# Redesigning a nanobody against BCAH820_1484

The target is the UPF0180 protein BCAH820_1484 from *Bacillus cereus*.

Target sequence: MARIGVENSLTDVQQALKQQGHEVVTLNSEQDAQGCDCCVVTGQDSNMMGIADASIKGSVITAHGLTTDDICQQVESRT

Starting nanobody, numbered sequentially along the chain: EVQLLESGGGEVQPGGSLRLSCAASGFTVSSNNMHWYRQAPGKQREWVSTIWSSGSTYYASSVKGRFTISRDNAKNTLYLQMSSLRAEDTAVYYCAKPKSDYYSGEISYYWGQGTLVTVKP

Modelled complex:
């Protein structure tokens, strides 16, 4: 069980991670990423939304081109 | 149906300014994270700027201090104010919105058709 920040547009990812037993934090700003073990954003570059500056505890998964299942597997491997 | 229509591009001299607009329909700009990207001829599309739904803004290092992203909620329009333009800013500029409906598909953006900015020496 981990605390996962997920960009607000990624509703299917949020639901899938909750079903796997993770605590999901919806990201409506970069500040919501503080305290998360891992963050998932739609972009192609982890720096483009300011998440790397705000989330010092965990990694950022850039979800562009990935499916929901791909993202869930990456979250599991990193938590 | 989501639509994004960019405008405001054109030719300018180095040091000039332009304001790009992205008229949105089918969704509310202020409820979404919105982005500007650009693509120079023969290059990959590159990120320029982001505005979070909260209003927080971020910029690529190559444009920081020269470009300002903003939005007008009454007009449902995203803007990019560009100043101190340089030859390397020549590109087709696109606005982008993350897709929220991707079921078994890949996560991606809706894109506009783009507006051309040419900075001539």
């Amino acid at each position: 069980m981990a605390r996962i920040g997920v960009e607000n547009s990624l509703t299917d990812v949020q639901q899938a991670l909750k079903q796997q037993g993770h605590e999901v934090v919806t990201l409506n700003s970069e500040q919501d990423a503080q305290g998360c073990d891992c963050c998932v954003v739609t972009g192609q570059d982890s720096n483009m939304m300011g998440i790397a500056d705000a989330s010092i505890k965990g990694s950022v998964i850039t979800a562009h081109g990935l499916t929901t299942d791909d993202i869930c597997q990456q979250v599991e491997s990193r938590t | 149906e989501v639509q994004l229509l960019e405008s405001g591009g054109g030719e300018v001299q180095p040091g000039g300014s332009l304001r790009l607009s992205c008229a949105a329909s089918g969704f509310t700009v202020s409820s979404n994270n919105m982005h500007w990207y650009r693509q120079a001829p023969g290059k990959q599309r590159e990120w320029v700027s982001t505005i979070w739904s909260s209003g927080s803004t971020y910029y690529a290092s190559s444009v920081k201090g020269r470009f300002t992203i903003s939005r007008d909620n009454a007009k449902n329009t995203l803007y990019l104010q560009m100043s101190s333009l340089r030859a390397e800013d020549t590109a087709v500029y696109y606005c982008a919105k993350p897709k929220s409906d991707y079921y078994s598909g890949e996560i991606s953006y809706y894109w506009g058709q783009g507006t051309l900015v040419t900075v001539k020496p």

Every structure and outcome here comes from computational prediction rather than measurement.

## Round 1: Y58Q

The binder's Y58, in CDR2, hydrogen-bonds to target E30 and rests against E30, M49 and G50. Does Y58Q enhance predicted binding?

No, it is essentially unaltered. Glutamine keeps the hydrogen bond and the M49 and G50 contacts, suggesting that the ring is dispensable. The starting design remains the parent, the best design so far.

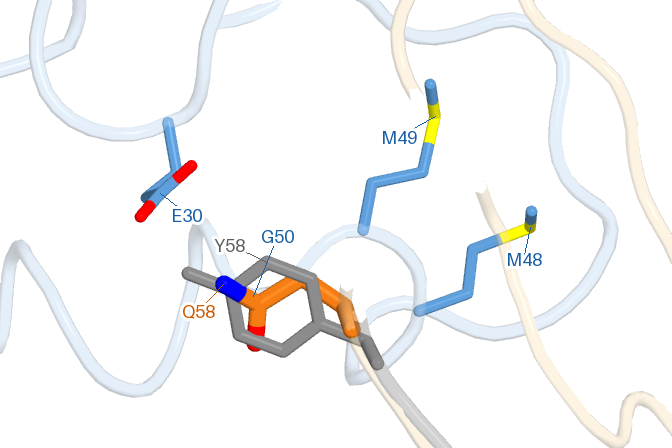
Y58Q near target E30, M48, M49 and G50, with the old side chain gray, the new one orange and target residues blue. These views use one predicted model apiece and draw its polar contacts as dashes; only those that persist from model to model count as bonds in the text.

## Round 2: S53N

S53, in CDR2, hydrogen-bonds to target N8. Is predicted binding preserved, improved or reduced following S53N?

It is preserved. Asparagine touches and bonds to target N28 instead, apparently an even trade. The parent stays.

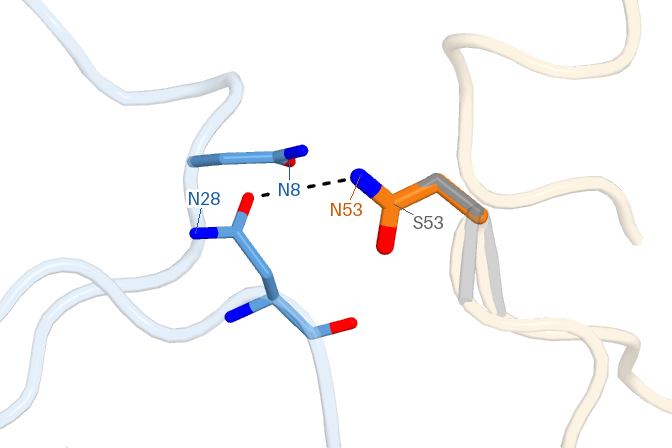
S53N with target N8 and N28.

## Round 3: W52T

CDR2's W52 lies against target L27 through E30, M49 and I51, and hydrogen-bonds to the M49 backbone. Does W52T outperform the parent?

No, it is predicted to underperform badly, with no reliable binding pose. Threonine is probably too small to span this patch, and the change is dropped.

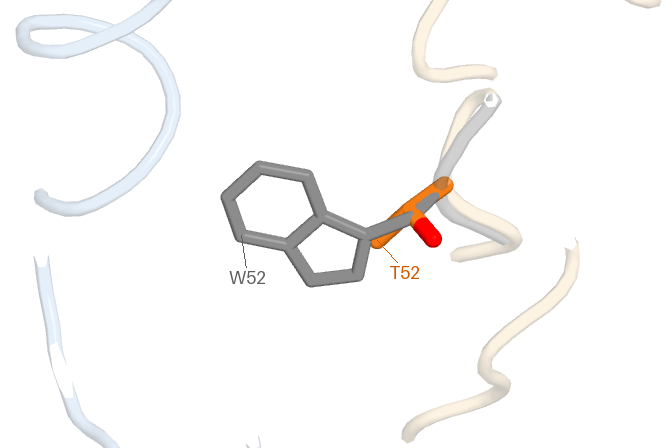
W52T, with the parent laid onto the new pose and no target residue near enough to draw.

## Round 4: Y109H

Y109, in CDR3, leans on target T42. Is Y109H an upgrade?

No, it is a large predicted downgrade, and the binder cannot be placed with confidence. This parent may depend on the larger, less polar ring, and it keeps its tyrosine.

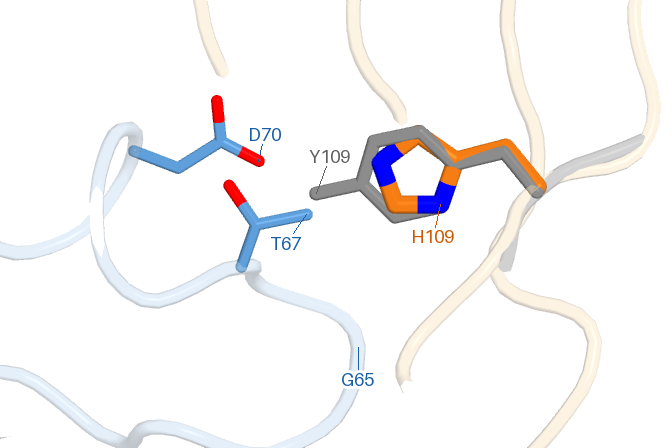
Y109H near target G65, T67 and D70, with the parent laid onto the new pose.

## Round 5: S31E/I107A/Y109F

CDR1's S31 has no steady target contact. In CDR3, Y109 touches target T42, while I107 nestles among target L10, T42, A63 and I71 and pairs its backbone with G65 and L66. Suppose someone swaps in S31E/I107A/Y109F: is that an upgrade?

No, predicted binding falls sharply, leaving no trustworthy pose, so the parent stays. Alanine may leave a hydrophobic pocket unfilled, but no single change can be blamed.

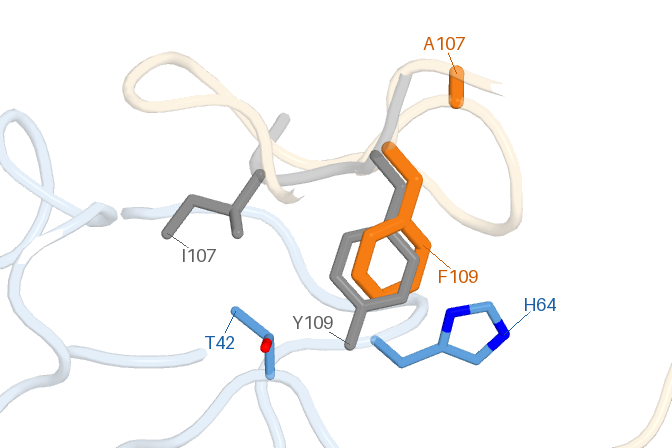
I107A/Y109F near target T42 and H64, with the parent laid onto the new pose.

## Round 6: P98D

CDR3's P98 sits against target T42. Before P98D goes on the order sheet, does it hurt binding?

Yes, predicted binding suffers greatly, and no convincing pose emerges. Losing proline may loosen the loop, or aspartate's charge may be costly to bury. Proline stays.

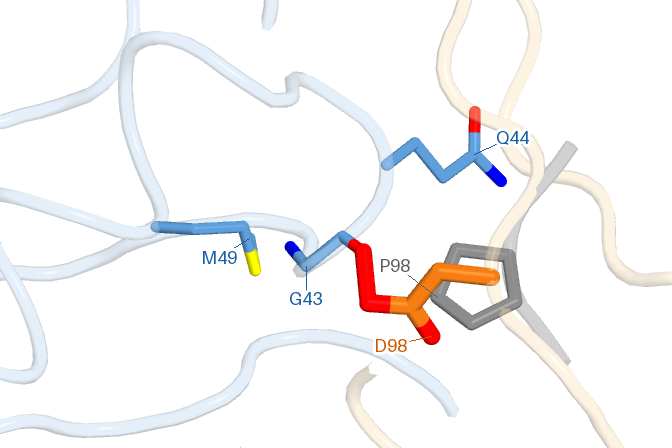
P98D near target G43, Q44 and M49, with the parent laid onto the new pose.

## Round 7: S108H

S108, in CDR3, only grazes target H64. Does S108H enhance predicted binding?

No, it is essentially unaltered, and the parent stands. Histidine merely brushes target H64 and G65, as might be expected at the edge of an interface.

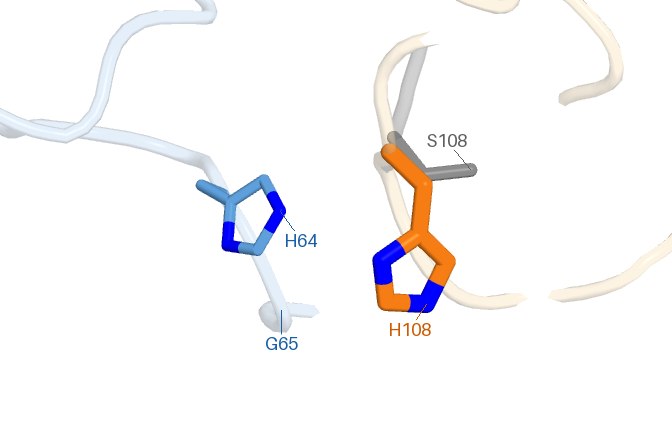
S108H with target H64 and G65.

## Round 8: W52Y

The binder's W52 bridges the target's L27–E30 stretch and M49. Is predicted binding preserved, improved or reduced following W52Y?

It is greatly reduced, and the pose becomes uncertain, so tryptophan stays. With threonine also failing, the site seems to need the broad indole ring, perhaps with its hydrogen-bond donor.

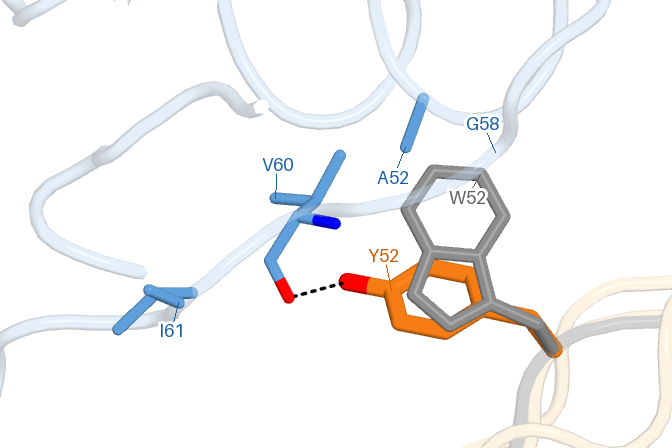
W52Y near target A52, G58, V60 and I61, with the parent laid onto the new pose.

## Round 9: S53N/K99E/G105T

S53 bonds to target N8. In CDR3, K99 skims target S9, and G105 skims target L66 and T67. Does S53N/K99E/G105T outperform the parent?

Yes, it is predicted to outperform, and it becomes the parent. N53 bonds to target N28, while E99 and T105 remain peripheral. Binder S54 gains a backbone bond with target N28, and binder D101 engages target L10 and T11. Since S53N alone is neutral, the CDR3 changes probably contribute, perhaps by reshaping the loop.

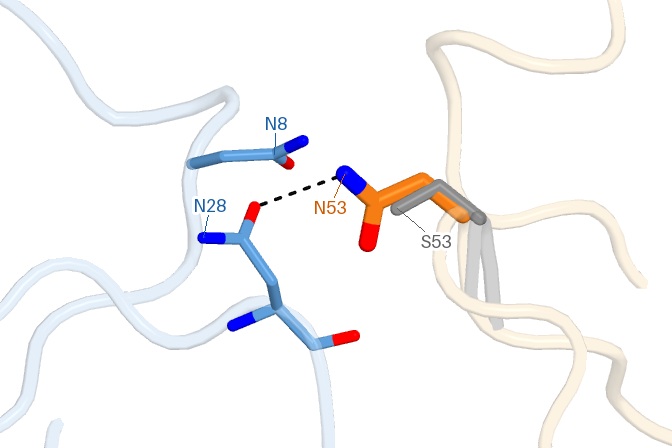
S53N with target N8 and N28.

## Round 10: N53S/E99K/I107Y

N53 bonds to target N28, E99 grazes target S9, and I107 contacts target L10, T42, A63 and H64. Is N53S/E99K/I107Y an upgrade?

No, it is a predicted downgrade and is discarded. S53 returns to target N8, K99 has no steady partner, and the recent gains at binder S54 and D101 vanish. Y107 keeps the backbone pairing and bonds to target T68, but leaves T42. The cost could lie in the reversions, the bulkier ring or both.

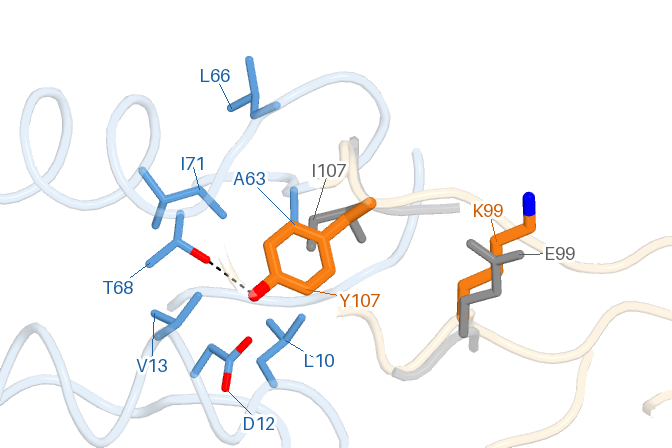
E99K/I107Y with target L10, D12, V13, A63, L66, T68 and I71.

## Round 11: S108Y

S108 still makes only glancing contact with target H64. Suppose someone swaps in S108Y: is that an upgrade?

No, the prediction is more of a wash. Tyrosine settles against target H64 and G65, but covering this edge seems to add little. Serine stays.

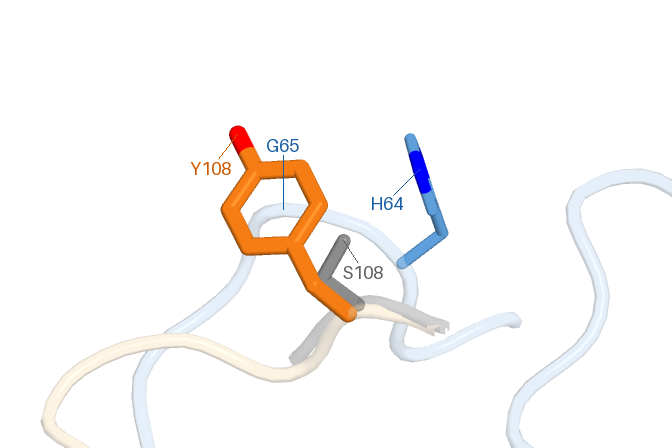
S108Y with target H64 and G65.

## Round 12: Y58T

Y58 bonds to target E30 and covers E30, M49 and G50. Before Y58T is ordered, does it hurt binding?

No, it actually helps predicted binding and is carried forward. Threonine keeps those neighbors but bonds to the target's M49 backbone instead. Binder framework residues Y37 and W47 leave target M48, and Y37 bonds to target Q44 and N47. Given glutamine's neutral result, a short side chain with a hydroxyl may be what lets this face sit better.

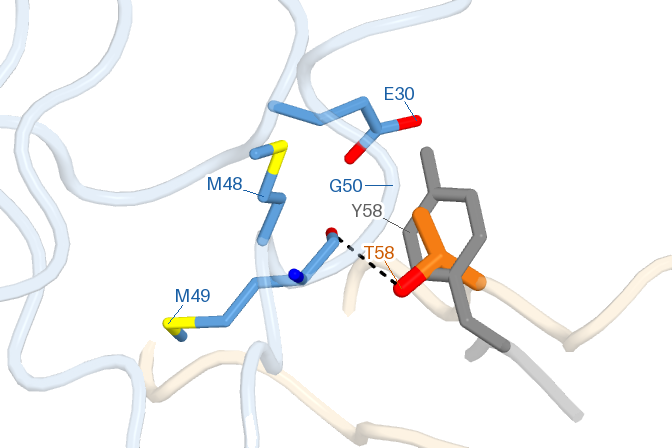
Y58T with target E30, M48, M49 and G50.

## Round 13: Y109H

Y109 now hydrogen-bonds to target T42 and N47, lies against T42 and Q44, and bonds to Q44 through its backbone. Does Y109H enhance predicted binding in this parent?

No, it is essentially unaltered, so tyrosine stays. Histidine touches target T42 and G43 without those bonds, while binder Y103 gains bonds to target T68. The contrast with round 4 suggests that the rest of the interface can now absorb the loss.

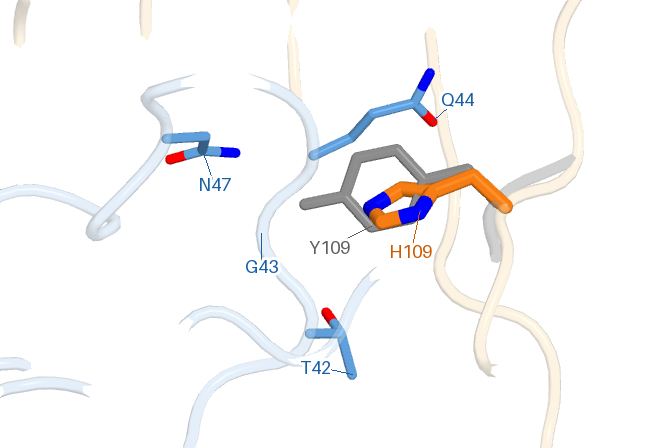
Y109H with target T42, G43, Q44 and N47.

## Round 14: H35W

CDR1's H35 hydrogen-bonds to target N47 and touches M49. Is predicted binding preserved, improved or reduced following H35W?

It is reduced, and histidine stays. Tryptophan meets target T42 and G43 instead, while binder Y37 loses its bond to target Q44 and binder W47 leaves target M49. The bulky ring probably disturbs its neighbors' fit.

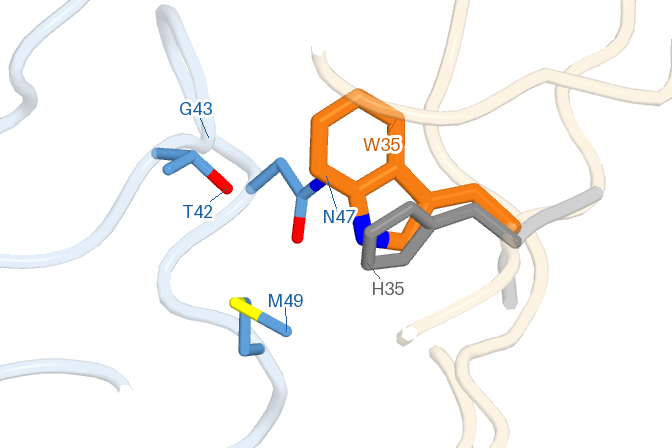
H35W with target T42, G43, N47 and M49.

## Round 15: D101S

CDR3's D101 lies along target L10 to D12 and bonds to the backbone of T11 to V13, close to D12's like charge. Does D101S outperform the parent?

No, they are predicted to perform alike, and the parent stays. S101 bonds to the target backbone at S9, T11 and D12. Relief from repulsion may offset the lost contacts.

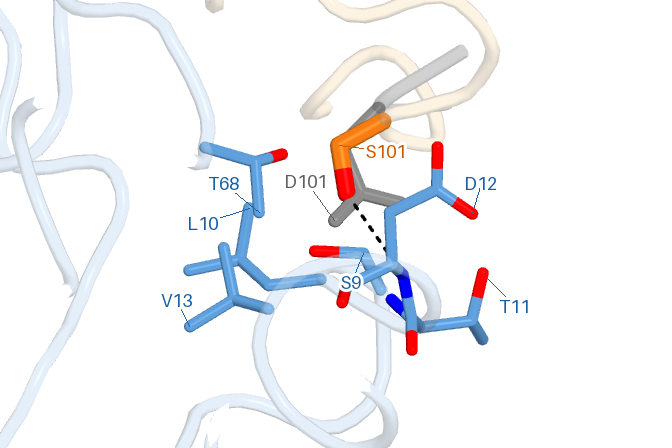
D101S with target S9 through V13 and T68.

## Round 16: T50S

CDR2's T50 lightly brushes target N47 and M49. Is T50S an upgrade?

Yes, it is a predicted upgrade and is kept. Serine brushes the same residues, and some contacts elsewhere disappear, including binder N53's bond to target N28. The contacts do not explain this gain.

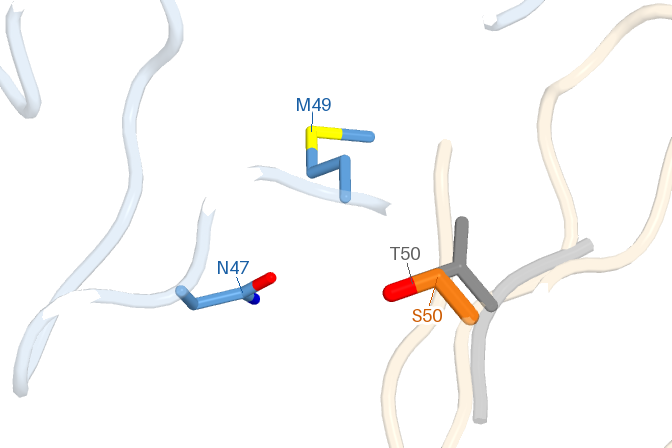
T50S with target N47 and M49.

## What this target wants

The best design carries T50S/S53N/Y58T/K99E/G105T. Its interface is confidently modelled, and it is predicted to bind far better than the start.

Final sequence: EVQLLESGGGEVQPGGSLRLSCAASGFTVSSNNMHWYRQAPGKQREWVSSIWNSGSTTYASSVKGRFTISRDNAKNTLYLQMSSLRAEDTAVYYCAKPESDYYSTEISYYWGQGTLVTVKP

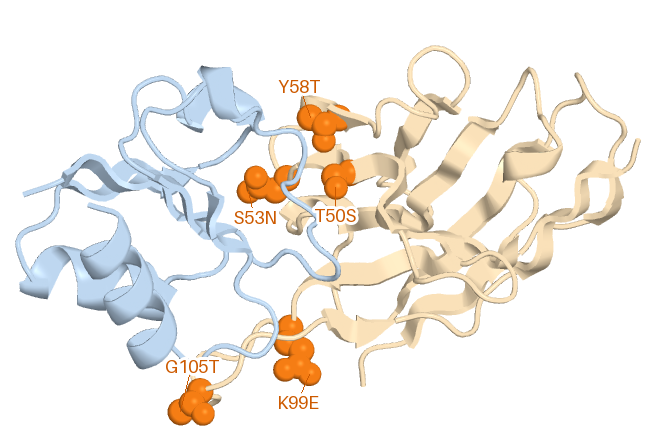
The final complex, with the target pale blue, the binder pale orange and the changed side chains as orange spheres.

In CDR2, the predictions favor tryptophan at 52, spanning target L27–E30 and M49, with small hydroxyl side chains at 50 and 58. Binder N33 and N53 supply hydrogen bonds around target N8. The framework helps too: Y37 bonds to target Q44 and N47, and R45 forms a salt bridge with target D45.

In CDR3, they favor proline at 98 against target T42. Isoleucine at 107 appears to suit the patch around target L10 and A63, although it is never changed alone. E99 and T105 are supported only together with N53. Tyrosine is the safer choice at 109, where histidine is tolerated only in an improved parent, while 101 and 108 accept the changes tried.

The predictions argue against shrinking binder W52, putting aspartate at 98 or crowding position 35 with tryptophan.